The target is a CENP-V/GFA domain-containing protein from Gammaproteobacteria: MYQGSCLCGDVQYKVDENITQIECCHCLTCRKAHASAFAMGVTIAKSSFSLIGGAESLKEFESSPGKFRVFCKNCGSHLYAYRVTEPSLIRLRPACLDTDLSSFAVKHIHCENRIVL

The starting antibody Fv, numbered sequentially along each chain, is: VH: DVQLQESGPSLVKPSQTLSLTCSVTGDFIIDGMWSWIRKFPGNRLEYMGYVMLFGRTYYNPSLKSRISITRDTSKNQYYLDLNSVTTEDTATYYCANNQLEYWGQGTLVTVSA VL: DIVLTQSPATLSVTPGNSVSLSCRASQSVKRFLHWYQQKSHESPRLLIKYASELMSGIPSRFSGSGSGTDFTLSINSVETEDFGMYFCQQDFGRVQTFGGGTKLEIK

A model of the two together, with the target as the first chain:
């Protein structure tokens, strides 16, 4: 059981699925989309995600055919992504969760283009 | 540990503004969501609203025209103002974090002439 | 608003017996349903979060079950310190709401 929000608080959501592993994606698309060394994601069932408020503040960007990245238009926080070919799934951005993330296993993917720090 | 303490007058006259303070220790209020709840005679609880980052608020629609929740991060306090009170606003008022895990002790406010 | 209906309104019990308290939601709150105890002249005390997660420091005789619209708080072998008011609360929606409460009293 989890809850999360964007930076400004307009978008709020609940998640009723156990999360055991998050992925850190180092591909160039994720780096540019998140202005960061990597993007964090976890695939969950869409039915486990409940948007509590702020639907009108969400905006999406089609970063590749059929893949959409959803963010708060007011503060820029990325909330989730989805593919139209997988309508039962979303890729949650766990950095916006209010839960301590240290309990999750971490997997790094697409590291061939990672930023060396 | 987070501790919350309500303070303010225990008696308010009808048509006046009920004003309460919540003092928070053990955590900084700037990044949290901080709530007011009240309990009427007869044990009915009502969620009133919260204040959060940037001073953004959410109010129970039943109170929207009369309620104001504000904060002062330098004093680590947040406040309730309820305008135009009637005897029906007589209740015990609690401050709490928005997850309702930490509660103040409560303060009884009586509205009477 | 999501209405929470608690039953019974009053429950009289002899210490040592077990009881169950009901909370019904007007629409699904999934597992975002929480249980509080409030004794006279005290603040509410969170017992169970997310329908079934017992809070630290709460005796194991307390348990919760349910999801969606129907929820139960169970107290196995009621003790004298358990008498008081019990409230359910939901935070699934942005407007949090409480049930009307169940008074647990000595028979």
């Amino acid at each position: 059981m989890y809850q999360g929000s964007c930076l400004c608080g307009d978008v709020q959501y609940k998640v009723d699925e156990n999360i055991t592993q998050i992925e850190c994606c180092h591909c160039l698309t994720c780096r540019k989309a998140h202005a960061s060394a990597f993007a964090m994601g976890v695939t969950i069932a869409k039915s486990s995600f409940s948007l509590i408020g702020g639907a009108e503040s969400l905006k999406e960007f089609e970063s590749s055919p059929g893949k959409f990245r959803v963010f708060c238009k007011n503060c820029g926080s990325h909330l989730y992504a989805y593919r139209v070919t997988e309508p039962s799934l979303i890729r949650l951005r766990p950095a916006c969760l209010d839960t301590d993330l240290s309990s999750f296993a971490v997997k790094h993917i697409h590291c061939e283009n990672r930023i060396v720090l | 540990d987070v501790q919350l303490q309500e303070s303010g007058p225990s008696l308010v006259k009808p048509s006046q503004t009920l004003s309460l303070t919540c003092s928070v220790t053990g955590d900084f209020i700037i990044d949290g969501m901080w709530s007011w709840i009240r309990k009427f005679p007869g044990n009915r609880l009502e969620y009133m609203g919260y204040v959060m980052l940037f001073g953004r608020t959410y109010y129970n629609p039943s109170l929207k025209s009369r309620i104001s929740i504000t904060r002062d991060t330098s004093k680590n306090q947040y406040y309730l103002d309820l305008n135009s009170v009637t005897t029906e606003d007589t209740a015990t008022y609690y401050c709490a974090n928005n997850q309702l895990e930490y509660w103040g002790q409560g303060t009884l406010v009586t509205v009477s002439a | 608003d999501i209405v929470l209906t608690q039953s019974p309104a009053t429950l009289s019990v002899t210490p040592g017996n077990s009881v169950s308290l009901s909370c019904r939601a007007s629409q699904s709150v999934k597992r975002f349903l929480h249980w509080y105890q409030q004794k006279s002249h005290e603040s509410p005390r969170l017992l169970i979060k997310y329908a079934s997660e017992l809070m630290s420091g709460i005796p194991s005789r307390f348990s919760g079950s349910g999801s969606g619209t129907d929820f139960t708080l169970s107290i196995n072998s009621v003790e004298t310190e358990d008498f008081g008011m019990y409230f359910c609360q939901q935070d699934f929606g942005r407007v949090q709401t409480f049930g009307g409460g169940t008074k647990l009293e000595i028979k």

Nothing here rests on measurement; every structure and every effect on binding is a computed prediction.

What happens to binding of the target when the binder carries heavy M33R/light R94L? Binding is predicted to improve. In CDR-H1, heavy M33 only grazes target Q12, whereas arginine hydrogen-bonds to target S5 and forms a salt bridge with target D98. In CDR-L3, light L94 trades a hydrogen bond to the target D10 backbone for hydrophobic packing on target I52. Light F32 and F92 gain packing, while light D91 loses its salt bridge to target K14. Neither mutation can be credited alone, and both enter the parent sequence, the best design so far.

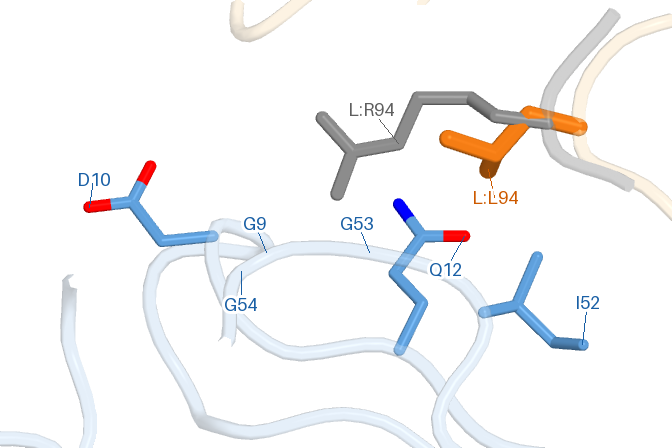
Light R94L is shown with the old side chain gray, the new one orange and target residues, including D10 and I52, blue. Only one of the repeated predictions is pictured each time, with dashes for its possible hydrogen bonds; the description keeps to bonds found in a majority of the models.

Is the heavy L53R mutant a gain or a loss for binding? Seemingly a gain, as modelled. This CDR-H2 leucine hardly reaches target L7. Arginine packs against it and hydrogen-bonds to target S5 and the backbone of target C6 and L7. A long hydrogen-bond donor appears to suit this loop, and the mutation is kept.

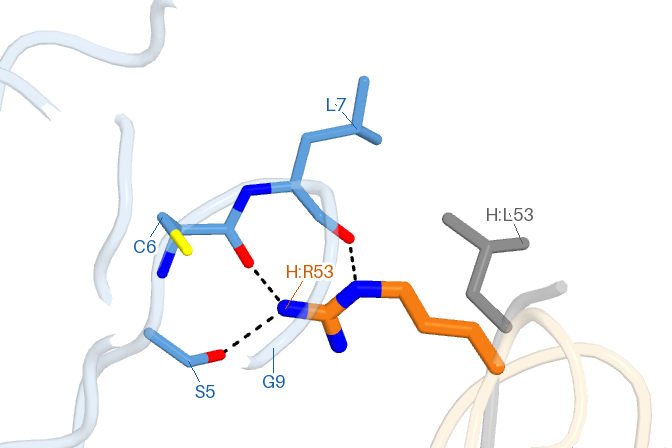
Heavy L53R is shown with target S5, C6, L7 and G9.

Does heavy I30R compromise binding relative to the parent sequence? No, predicted binding roughly matches it. Neither isoleucine nor arginine keeps a contact with the target from this CDR-H1 position, so the new charge presumably has no partner. The mutation is left out.

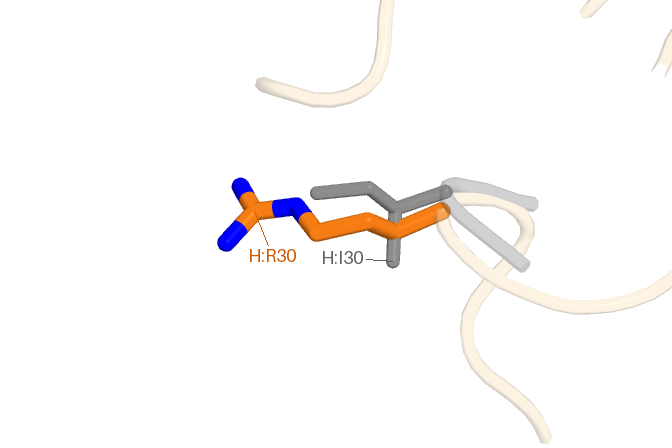
Heavy I30R is shown with no target residue near enough to draw.

Does heavy Y50S/light F32Q improve complementarity at the interface? No, predicted binding worsens greatly. Heavy Y50 in CDR-H2 hydrogen-bonds to target Q12, and light F32 in CDR-L1 lies against target M1, K14, V15 and D16. The mutant cannot be placed reliably, so its contacts are unknown. Losing either ring could be responsible, and both are retained.

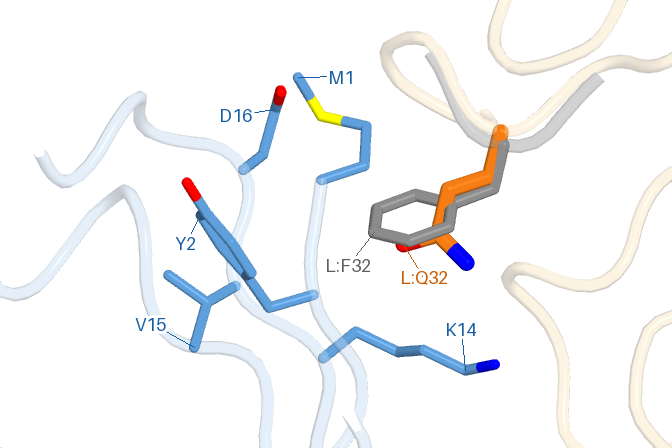
Light F32Q is overlaid on the parent pose beside target M1, K14, V15 and D16.

How is the thermodynamic favourability of binding affected by heavy R56Y/light F32M? It is expected to fall sharply. Heavy R56 in CDR-H2 forms a salt bridge with target D10 and a hydrogen bond to the target G9 backbone. Tyrosine lacks its charge, and methionine lacks the flat face of light F32. No dependable binding arrangement emerges, and the pair is dropped.

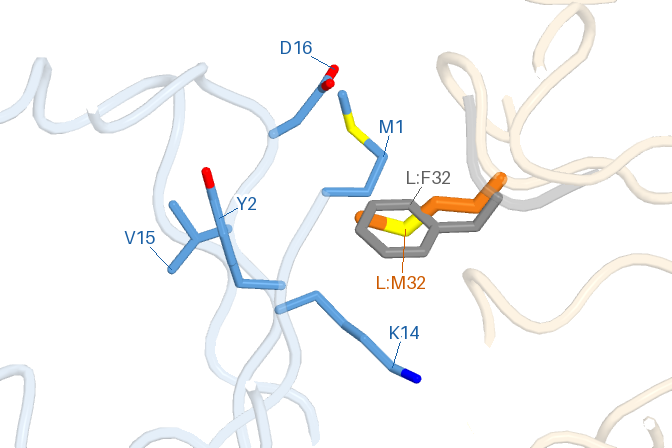
Light F32M is overlaid on the parent pose beside target M1, K14, V15 and D16.

Is heavy R56N harmful or helpful? Harmful, according to the prediction. Asparagine finds a hydrogen bond to the target C8 backbone but gives up the contacts with target G9 and D10. A short, neutral side chain probably cannot make up for the salt bridge, so the parent sequence stands.

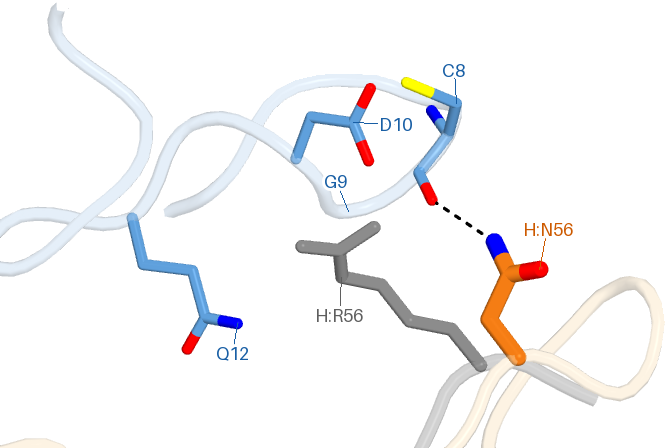
Heavy R56N is shown with target C8, G9 and D10.

What happens to binding when the binder carries light K30T/Y50D? It is predicted to deteriorate severely. Light K30 in CDR-L1 rests against target D16 and hydrogen-bonds to target S50 and the target S47 backbone, while light Y50 in CDR-L2 covers target M1. Threonine may be too short and aspartate too polar, but the mutant's placement is uncertain and their effects cannot be separated. Neither is kept.

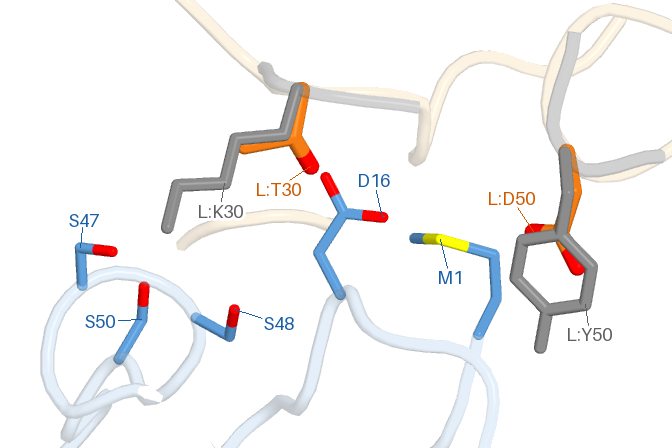
Light K30T/Y50D is shown with target M1, D16, S47 and S50.

Is heavy R56Y alone a gain or a loss? A predicted loss, so it is discarded. Tyrosine leans on target C8 instead of engaging target G9 and D10, and light K30 and R31 lose contacts with target D16. The missing positive charge is again a likely cause. The drop is milder than with heavy R56Y/light F32M, suggesting that light F32M does damage of its own.

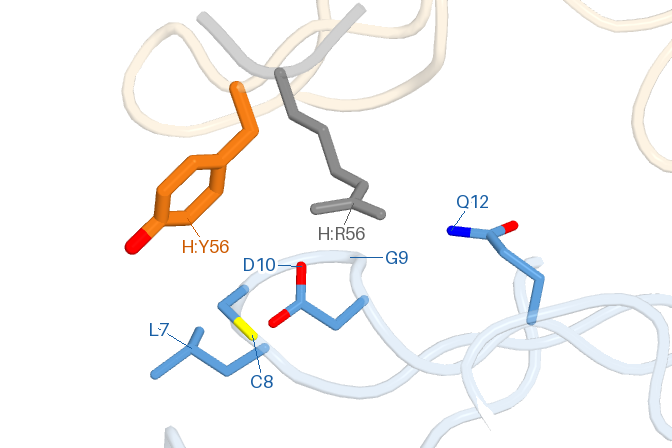
Heavy R56Y is shown with target C8, G9 and D10.

Does light F32R/Y50W compromise binding relative to the parent sequence? Yes, the computed loss is large. Both original rings touch target M1, and the mutant finds no convincing position on the target. Arginine may be repelled by target K14, or tryptophan may be too bulky. Both mutations are set aside.

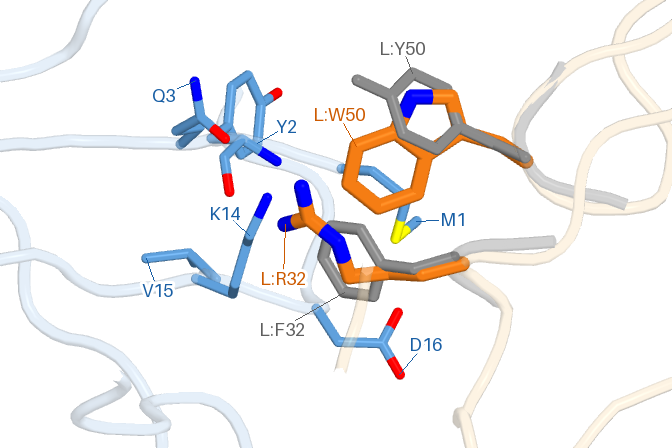
Light F32R/Y50W is overlaid on the parent pose beside target M1, K14 and D16.

Does heavy R53K improve complementarity with the target? No, modelled binding worsens. Lysine preserves the packing on target L7 and the backbone hydrogen bonds to target C6 and L7, but loses the bond to target S5. Arginine's branched guanidinium group apparently spans partners that a single amine cannot, and arginine stays.

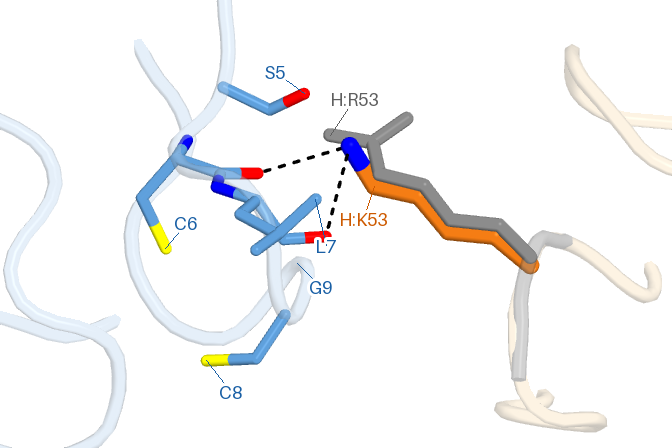
Heavy R53K is shown with target S5, C6 and L7.

How does heavy R33K affect the favourability of binding? It is predicted to be essentially unaffected. In the current parent sequence, heavy R33 hydrogen-bonds to target Q12 and pairs with target D98. Lysine keeps only the hydrogen bond, which suggests that this salt bridge adds little. The mutation is not adopted.

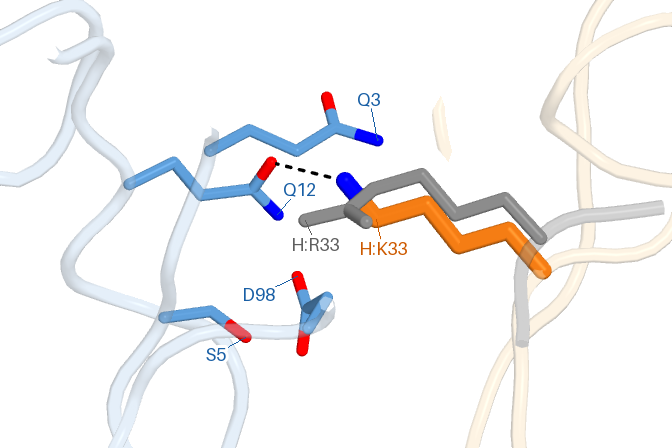
Heavy R33K is shown with target S5, Q12 and D98.

Is heavy R33Y/light F32Q harmful or helpful? Very harmful, as computed. It replaces both the cation facing target Q12 and D98 and the ring lying on target M1 and K14, and the new contacts cannot be assigned with confidence. Light F32Q is suspect because it also appears in an earlier large loss, though neither mutation is tested alone. The parent sequence is unchanged.

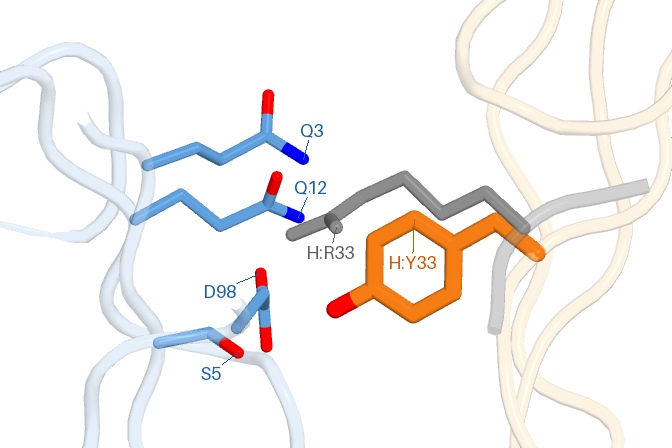
Heavy R33Y is overlaid on the parent pose beside target Q12 and D98.

What happens to binding with heavy R56K/light Q96G? It is expected to improve. Lysine preserves the salt bridge to target D10, and heavy Y58 takes over hydrogen bonding to the target G9 backbone. Light position 96 in CDR-L3 has no lasting target contact before or after, but light L94 now also lies against target Q12. Glycine may let the loop adjust, although either mutation could account for the gain. Both are carried forward.

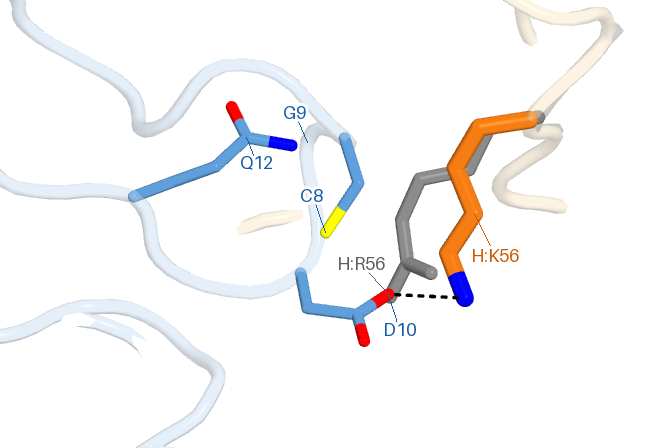
Heavy R56K is shown with target G9, D10 and Q12.

Is the heavy R53F/light L94I mutant a gain or a loss? Seemingly a loss, as modelled. Phenylalanine merely brushes target L7 and C8, giving up arginine's hydrogen bonds to target S5, C6 and L7 and its current salt bridge to target D98. Light I94 contacts target Q12 and I52 as leucine does, so the heavy mutation is the likelier cause. Neither is retained.

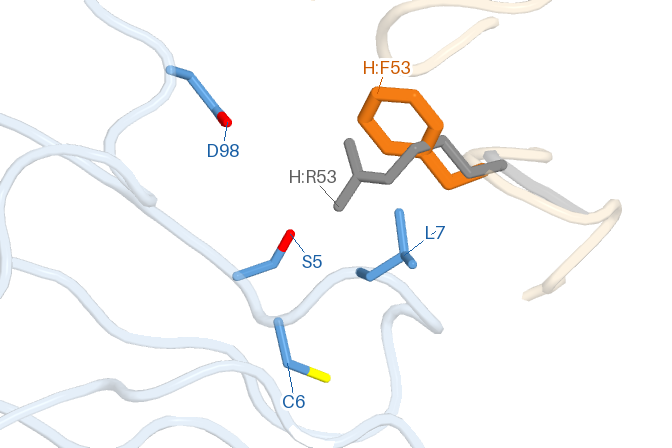
Heavy R53F is shown with target S5, C6, L7 and D98.

Does heavy Q99D compromise binding? No, predicted binding stays about level. Neither side chain at this CDR-H3 position engages the target consistently. Elsewhere, light D91 regains its salt bridge to target K14 while light F92 loses contact with that residue, changes that may offset each other. Glutamine remains.

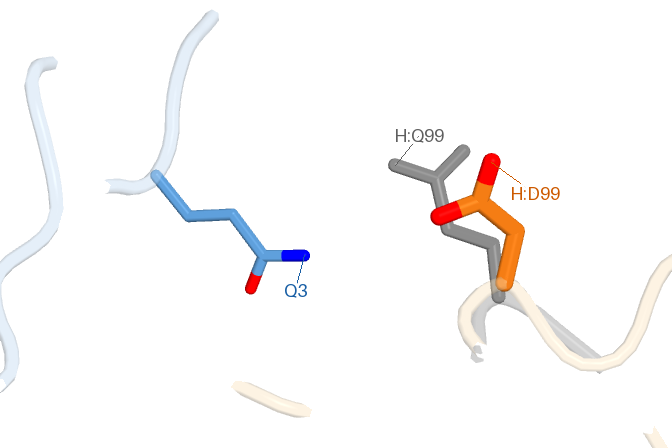
Heavy Q99D is shown with target Q3.

Does light G93S improve complementarity at the interface? Yes, predicted binding improves, and the mutation is kept. Its own contacts do not explain why, since glycine and serine both just skim target I52. However, light K30 gains a salt bridge to target D16, light F32 settles against that aspartate, and light D91 pairs with target K14. Serine may help indirectly by restricting the flexibility of CDR-L3.

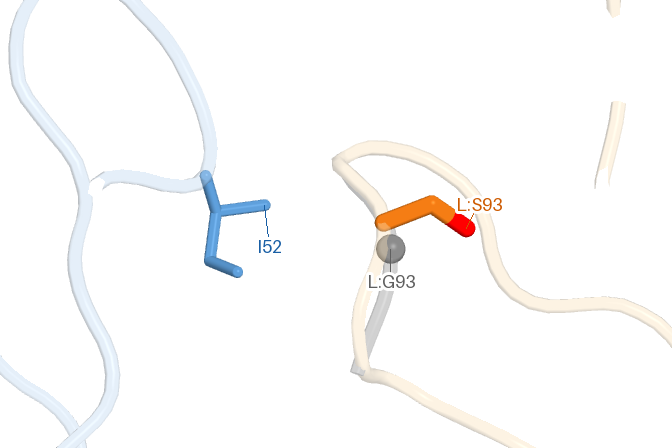
Light G93S is shown with target I52.

The best design overall carries heavy M33R/L53R/R56K and light G93S/R94L/Q96G. It has a confidently modelled interface and is predicted to bind far better than the starting antibody: VH: DVQLQESGPSLVKPSQTLSLTCSVTGDFIIDGRWSWIRKFPGNRLEYMGYVMRFGKTYYNPSLKSRISITRDTSKNQYYLDLNSVTTEDTATYYCANNQLEYWGQGTLVTVSA VL: DIVLTQSPATLSVTPGNSVSLSCRASQSVKRFLHWYQQKSHESPRLLIKYASELMSGIPSRFSGSGSGTDFTLSINSVETEDFGMYFCQQDFSLVGTFGGGTKLEIK

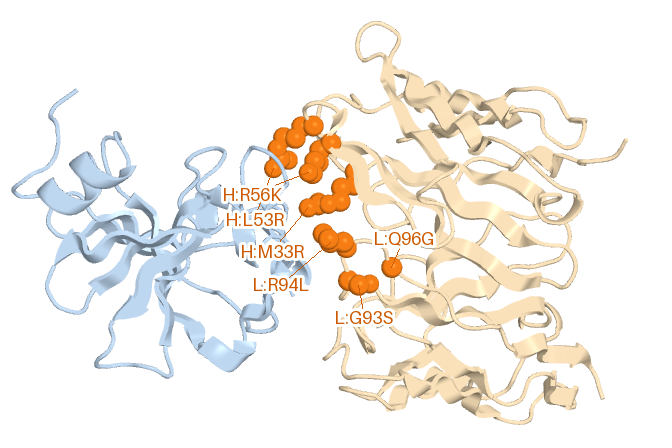
The final complex is shown with the target pale blue, the binder pale orange and the side chains that differ from the start as orange spheres.

Against this target, the predictions favor a heavy chain offering positive charges and hydrogen-bond donors. Heavy position 53 does best with arginine, which reaches both target S5 and the backbone of target C6 and L7. Heavy position 56 prefers a cation for target D10, and heavy position 33 accepts arginine or lysine beside target Q12. Heavy Y50 and Y58 add hydrogen bonds to target Q12 and the target G9 backbone, respectively.

On the light chain, the favored design uses aromatic F32 and Y50 against target M1, and hydrophobic F92 and L94 around target I52. Light K30 and D91 supply opposite charges for target D16 and K14, while light S93 seems to help indirectly.

The predictions argue against neutral residues at heavy position 56 and against replacing heavy R53, even with lysine. Every mutant that alters light F32 or the light K30 and Y50 pair fares far worse, although none of these positions is changed alone. Adding charge where there is no stable target contact, as with heavy I30R or Q99D, brings no predicted benefit.